User: The target is a tetratricopeptide repeat protein from Phycisphaerae, and the binder is a nanobody.

Target: MSNASDRLTKLQAMLERQPGDTFTLYAIGLEYKKAGDHERAIEHLDKVIQFDPGYCYAYYQKGQILETVGDIDAAKTVYQAGIASARAKGDAHALSELQGALQMIE

Starting nanobody: QVQLQESGGGLVQAGGSLRLSCAASGSTFSIDLMGWYRQAPGKQRELVAVISSNGNAYADSVKGRFTISRDNAKNTVYLQMDSLRPEDTAVYYCNALSRGFYGPDYWGQGTQVTVSS

Computed backbone of the complex, before any changes:
Amino acid sequence: MSNASDRLTKLQAMLERQPGDTFTLYAIGLEYKKAGDHERAIEHLDKVIQFDPGYCYAYYQKGQILETVGDIDAAKTVYQAGIASARAKGDAHALSELQGALQMIE
Amino acid sequence: QVQLQESGGGLVQAGGSLRLSCAASGSTFSIDLMGWYRQAPGKQRELVAVISSNGNAYADSVKGRFTISRDNAKNTVYLQMDSLRPEDTAVYYCNALSRGFYGPDYWGQGTQVTVSS
């Protein structure tokens, strides 16, 4: 609980030094996900996708959060966007994982 | 799976130094954020330091005394602890945050650091 808050503060400071760093944005999103702050988690994952539309992990994590909050239709949409991104990038591993996640809720 | 193995703990006099190591093994390709936490008896686990490819950060209580560093070729993170104080006595845990599809925190078993006055 407090450990997640401590790391989040440090990651935010690191992001201020490099505002477009996609890994730092992604890590902040995961900290908010862990804390149950789903809206802020999605906000940061969306920024990851904005800076790097090929960041397939971000689509997956957003879909997982949407499933958790019960928005299954939105989860399907974001997994489908991730599948399209993985295909465009030629990332067969990401494609397989996103397809599997979509199939589990269809 | 990622396995983390800490080493370098022990007993040291106040004012002394120790260097902790944490070697990562297994599926390490997706690990970019590593760090050290510590837990003193009867206290909550607290962050000591984090390092990524893009920088590092420290708890205020250790700034200027501890240095985190990383050897990417060995998948190893280090914590150089100088000017040790009795209040630094704790079990020190290595942590790694993976960017993979399944989530995401990995923890070592911990190494004891005891600082005698």

Residues are numbered sequentially along each chain. Every structure and every change in binding discussed here is a computational prediction, and no measurement has confirmed any of them. In the first trial, A59->S (CDR2) and R99->S (CDR3) go into the starting design. How does that variant compare with it in affinity for the target?

Reply: It is predicted to fall far short, so the start remains the best design so far. R99 lies against the target's F23, Y26 and Y57, and its backbone hydrogen-bonds to Y26. S99 keeps the backbone bond but loses Y57, probably because serine is too short to cover the same surface. Position 59 sits at the edge, near the target's K10, before and after.

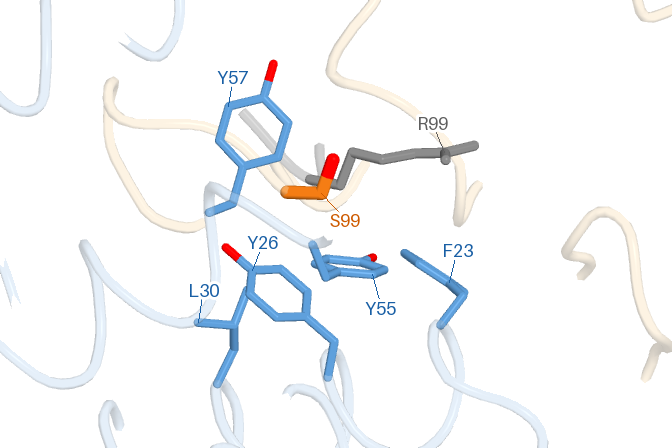
R99->S beside the target's F23, Y26 and Y57, with the old side chain gray, the new one orange and the target's residues blue. Each close-up shows one of several predicted models, with close polar atoms joined by dashes; only those that persist from model to model count as bonds in the text.

User: Next come S52->H and S53->K in CDR2, with P104->I in CDR3. How would binding shift if the binder took on all three?

Reply: It would probably strengthen, and all three swaps are carried forward. S52 only grazes the target's M14, while H52 rests on M14 and F23 and hydrogen-bonds to T24. S53 makes no lasting contact, but K53 reaches F23. I104 comes only marginally near K34. The larger side chains at 52 and 53 likely fill space the serines leave open, though the trial doesn't separate the swaps.

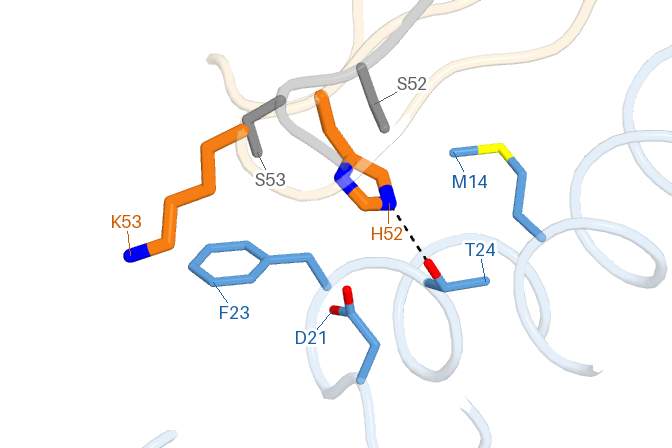
S52->H and S53->K near the target's M14, D21, F23 and T24.

User: What are D32->E in CDR1, N56->T in CDR2 and Y102->R in CDR3 likely to do to binding?

Reply: Likely diminish it, so none is kept. E32 shifts from the target's F23 to Y26, and R102 loses the light contact Y102 has with Y60 and Q61. T56 keeps the backbone hydrogen bond to R17. Elsewhere, L33 loses L11, and two backbone hydrogen bonds, from N54 to Q18 and from G103 to K34, disappear. The loss seems spread out, and no one swap can be blamed.

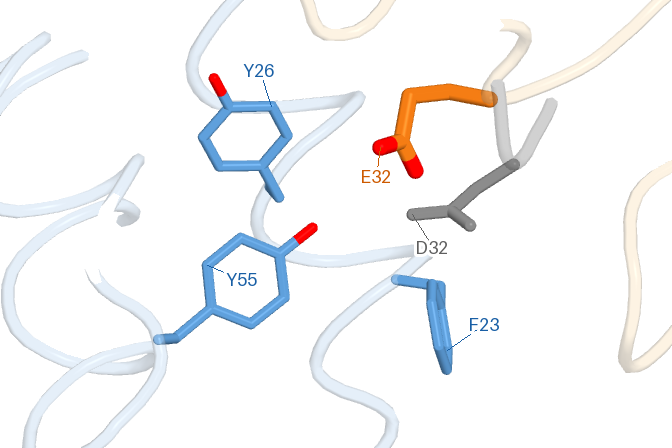
D32->E near the target's F23, Y26 and Y55.

User: If D32->R, H52->R and N56->T go into the best design so far, is the complex more or less stable?

Reply: Much less stable, by prediction, and the design stays as it was. The model cannot place this variant reliably, so there are no new contacts to compare. At stake are D32's contact with the target's F23, H52's contacts with M14, F23 and T24, and N56's backbone bond to R17. Two added positive charges may suit this partly greasy patch poorly, but that is only an inference.

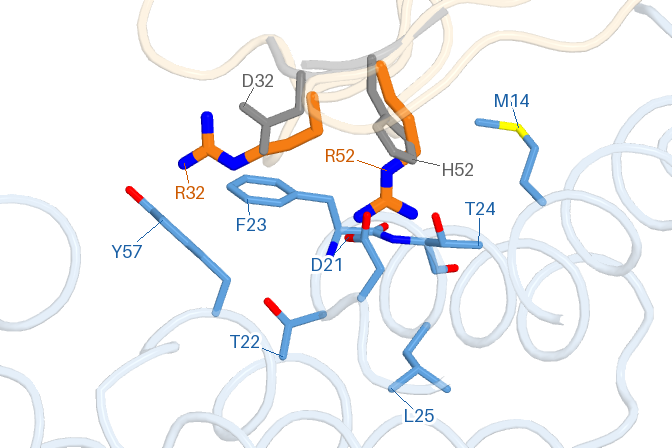
D32->R and H52->R laid onto the earlier design's pose, near the target's M14, F23 and T24.

User: Now D32->E again, this time with G55->V in CDR2. How does the pair compare with the best design so far?

Reply: It is predicted to bind better, and both swaps are kept. E32 stays on the target's F23 this time. G55 has almost nothing to offer M14, whereas V55 lies against M14, R17 and Q18, plausibly because it adds a greasy side chain where there was none. K53 also gains a salt bridge with D21, and L33 and L97 both reach F23. Some contacts go, including V50 with R7 and H52 with M14.

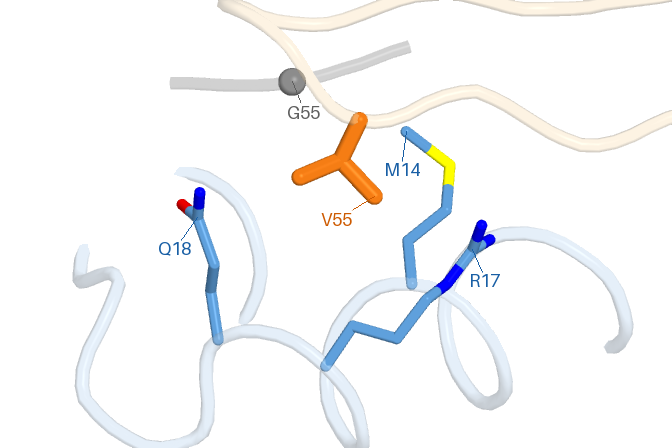
G55->V beside the target's M14, R17 and Q18.

User: How would binding shift with Y58->R in CDR2 and L97->V and F101->P in CDR3?

Reply: It would likely weaken, and the swaps are dropped. F101 is buried among the target's Y57, Y60, H93, A94 and E97, and its backbone bonds to Q61. P101 keeps only a faint touch on Y26, most simply because proline lacks the broad aromatic ring. V97 still reaches F23, while R58 loses the backbone bond to K10. F101->P looks the costliest, though the trial can't prove it.

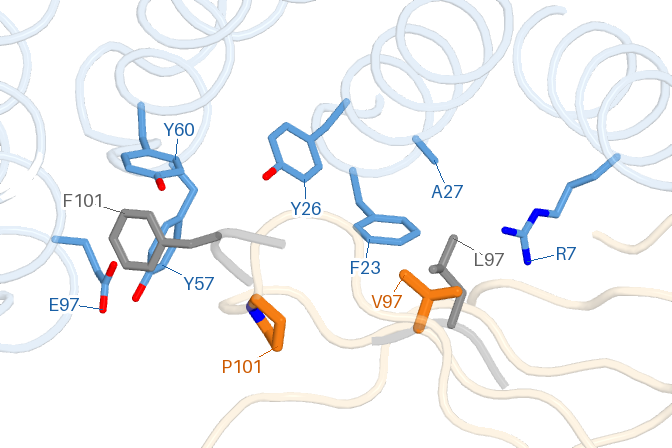
L97->V and F101->P among the target's F23, Y26, Y57, Y60 and E97.

User: What are V55->I, F101->W and D105->T likely to do?

Reply: Likely diminish binding severely, so the best design so far stands. Oddly, W101 keeps all of F101's contacts and adds the target's C56 and L98, plus a hydrogen bond to H93. I55 touches the same residues as V55. The clear loss is at 105 in CDR3, where D105 forms salt bridges with R7 and K34 and uncharged T105 can form neither. That may explain the result, but a poor fit of the bulkier W101 can't be excluded.

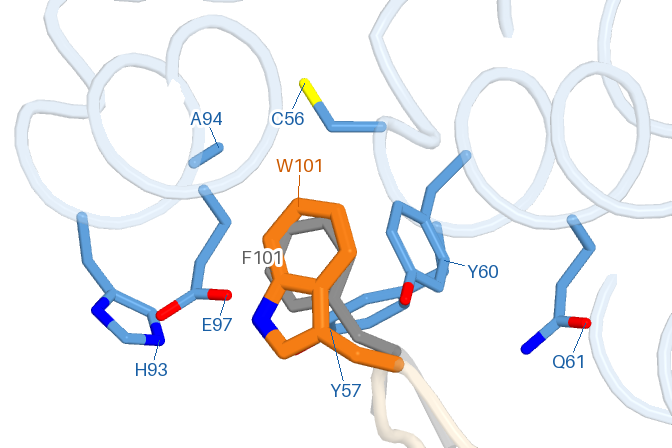
F101->W surrounded by the target's C56, Y57, Y60, H93, A94 and E97.

User: With L33->Y in CDR1, N54->G in CDR2 and Y102->R in CDR3, is the complex more or less stable?

Reply: More stable, by prediction, and all three swaps are carried forward. Y33 keeps the target's L11 and F23, adds M14 and T24, and hydrogen-bonds to T24, so it offers both a ring and a polar group. R102 sits on Y60, hydrogen-bonds to it and forms a salt bridge with E97, a natural match of opposite charges. Position 54 has no lasting contact either way.

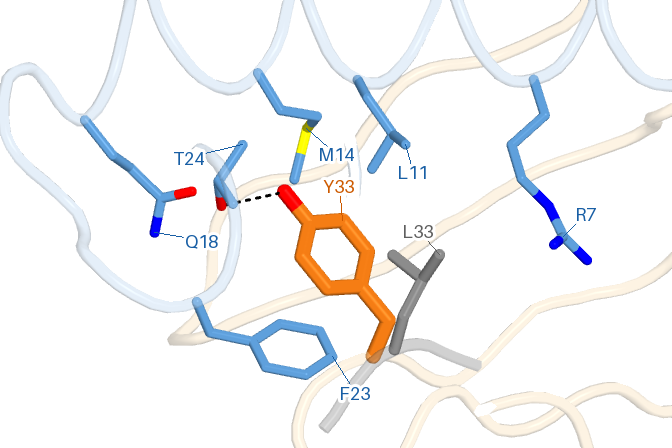
L33->Y near the target's L11, M14, F23 and T24.

User: How does a variant with N56->Q in CDR2 and N95->W and R99->M in CDR3 compare with the best design so far?

Reply: It is predicted to fall far short, and nothing is kept. M99 moves from the target's F23 and Y57 to Y26 and A27, giving up arginine's charge as well. W95 gains contact with R7, and Q56 keeps the backbone bond to R17. The contacts don't fully explain so large a drop. Crowding from W95 is possible, but unproven.

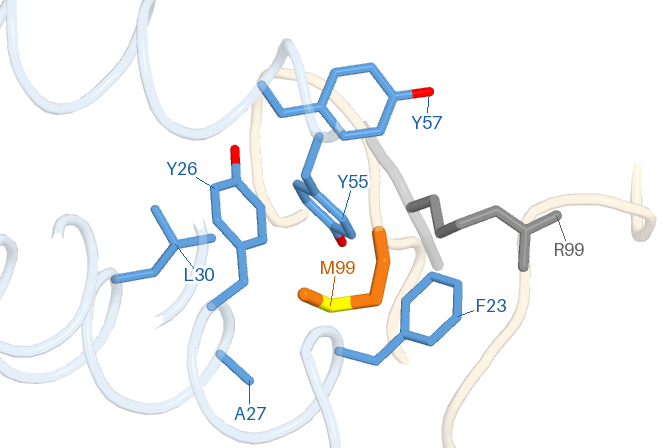
R99->M near the target's F23, Y26, A27 and Y57.

User: How would binding shift with Y33->M, L97->F and R102->Q?

Reply: It would probably weaken, so the swaps are dropped. M33 still touches the target's L11 and F23 but loses M14, T24 and the hydrogen bond to T24. Q102 keeps a hydrogen bond to Y60 but, being uncharged, cannot form the salt bridge with E97. F97 actually gains A27. The lost polar and charged contacts probably outweigh that gain.

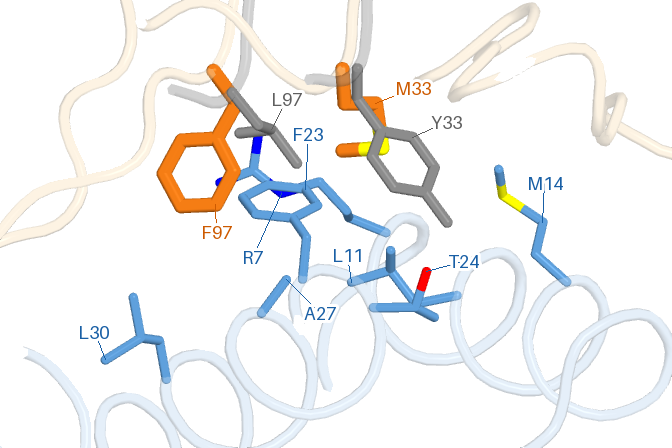
Y33->M and L97->F near the target's L11, M14, F23, T24 and A27.

User: What are Y58->L, R102->D and D105->A likely to do?

Reply: Likely diminish binding badly, and the best design so far is unchanged. D102 reverses the charge that pairs with the target's E97 and loses Y60. A105 gives up the salt bridge with R7, although D105 also sits near the like-charged E31. L58 loses a slight contact with K10. Losing both charged pairings is the likeliest reason.

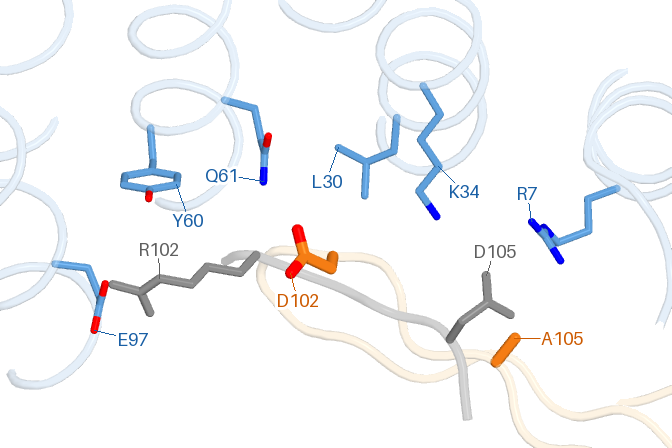
R102->D and D105->A near the target's R7, K34, Y60 and E97.

User: If K53->H, R99->F and F101->I go in, is the complex more or less stable?

Reply: Far less stable, by prediction, so none is kept. I101 loses the target's C56 and H93, perhaps because isoleucine has no flat ring to spread across the pocket. F99 trades Y57 for Y26 and A27. H53 still hydrogen-bonds to D21 but loses lysine's salt bridge. Y33, though unchanged, also loses its bond to T24. The trial doesn't divide the blame.

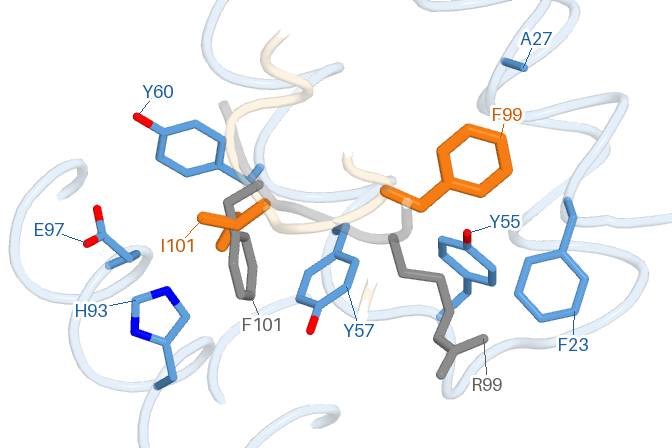
R99->F and F101->I near the target's F23, Y57, Y60, H93 and E97.

User: How does L97->V with F101->A compare with the best design so far?

Reply: It is predicted to be far weaker, and both swaps are rejected. The variant has no reliable modelled position, so its contacts can't be read. What it puts at risk is clear: F101's place among the target's C56, Y57, Y60, H93, A94 and E97. Alanine is probably too small to fill it. V97 still reaches F23 in an earlier trial, so it is the less obvious suspect.

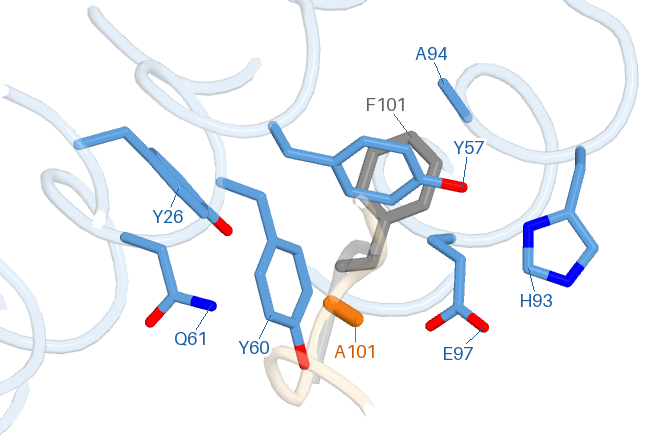
F101->A near the target's Y57, Y60, H93, A94 and E97.

User: How would binding shift with Y33->F, R102->K and I104->T?

Reply: It would likely weaken a great deal, so the design stays as it was. F33 keeps the target's L11, F23 and T24 but loses M14 and, lacking the hydroxyl, the hydrogen bond to T24. K102 keeps the positive charge yet loses both Y60 and E97. T104 loses I104's contacts with A27 and L30, perhaps because it is smaller and more polar. Any of these could contribute.

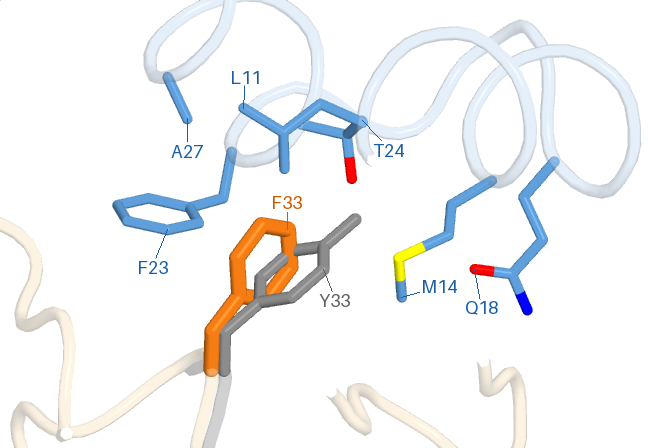
Y33->F near the target's L11, M14, F23 and T24.

User: What are E32->Q in CDR1 and S98->D and G100->A in CDR3 likely to do?

Reply: Likely diminish binding sharply, and none is carried forward. The model again gives no trustworthy placement, so the contacts can't explain the result. In the best design so far, E32 lies on the target's F23, S98 is only close to it, and G100's backbone bonds to Y26. D98 would bring a new charge beside greasy F23, which may be unwelcome.

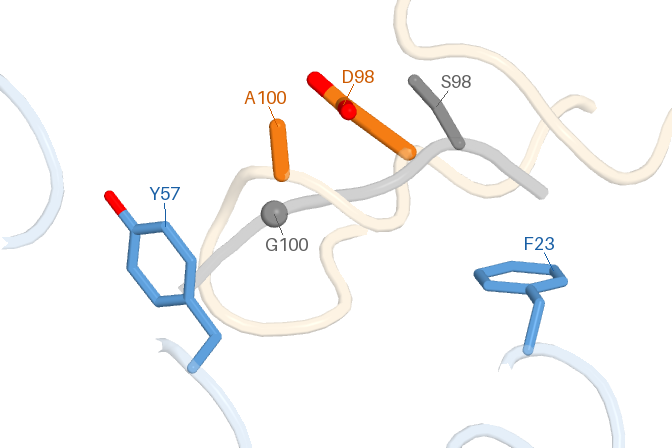
S98->D and G100->A near the target's F23 and Y57.

User: And with G100->F and D105->P, is the complex more or less stable?

Reply: Much less stable, by prediction, and both swaps are dropped. This variant can't be placed reliably either. P105 carries no charge to pair with the target's R7, and F100 puts a large ring where glycine has no side chain. Either could be responsible.

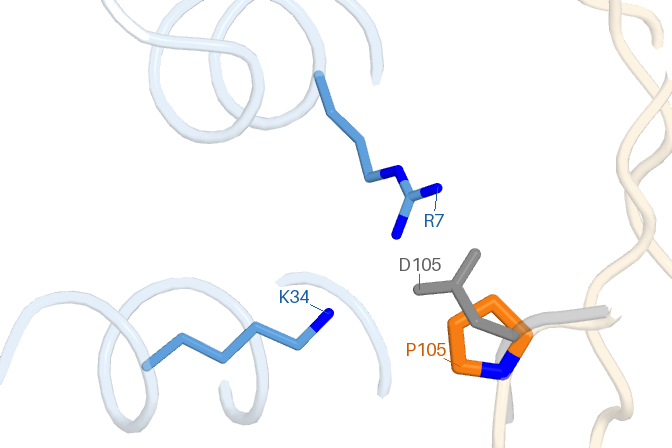
D105->P laid onto the earlier design's pose, near the target's R7 and K34.

User: Which design is the overall best, then?

Reply: The one that first carries Y33, G54 and R102. Against the start it holds D32->E, L33->Y, S52->H, S53->K, N54->G, G55->V, Y102->R and P104->I, and its predicted binding is much stronger.

Final nanobody: QVQLQESGGGLVQAGGSLRLSCAASGSTFSIEYMGWYRQAPGKQRELVAVIHKGVNAYADSVKGRFTISRDNAKNTVYLQMDSLRPEDTAVYYCNALSRGFRGIDYWGQGTQVTVSS

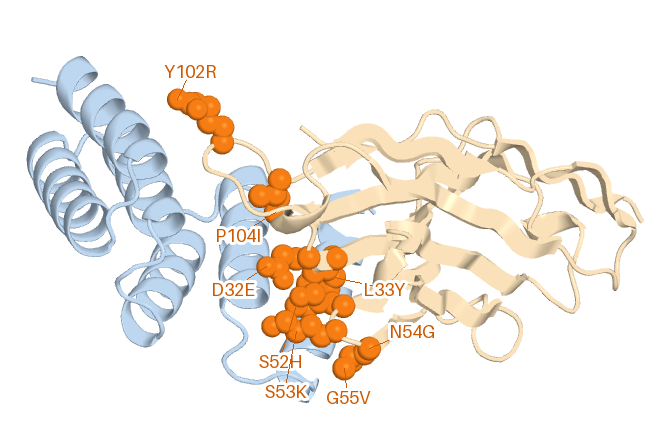
The whole final complex, with the target pale blue, the binder pale orange and the side chains that differ from the start as orange spheres.

User: What does this target want from a binder?

Reply: The predictions favor a large aromatic at 101, set among the target's Y57, Y60, H93, A94 and E97. P, I and A all appear in losing variants, and so does W despite its rich contacts, so F is the safest choice. Position 33 favors Y, which joins a ring to a hydrogen bond with T24; M and F both come with losses.

Charge matters at the edges. An acid at 105 faces R7, and T, A and P there all accompany large drops. R102 pairs with E97 and meets Y60, where Q, D and K do less, though R102 itself appears in one losing trial. K53 suits D21. R99 covers F23 and Y57, and S, M and F all lose Y57.

Greasy side chains suit 55, against M14, and 104, against A27 and L30. H52 is favored over the original serine, and R there fares badly in company.

What to avoid, then, is shrinking 101, neutralizing 105 or reversing the charge at 102. Nearly all these swaps were tried in groups, so each lesson is a lean rather than a proof.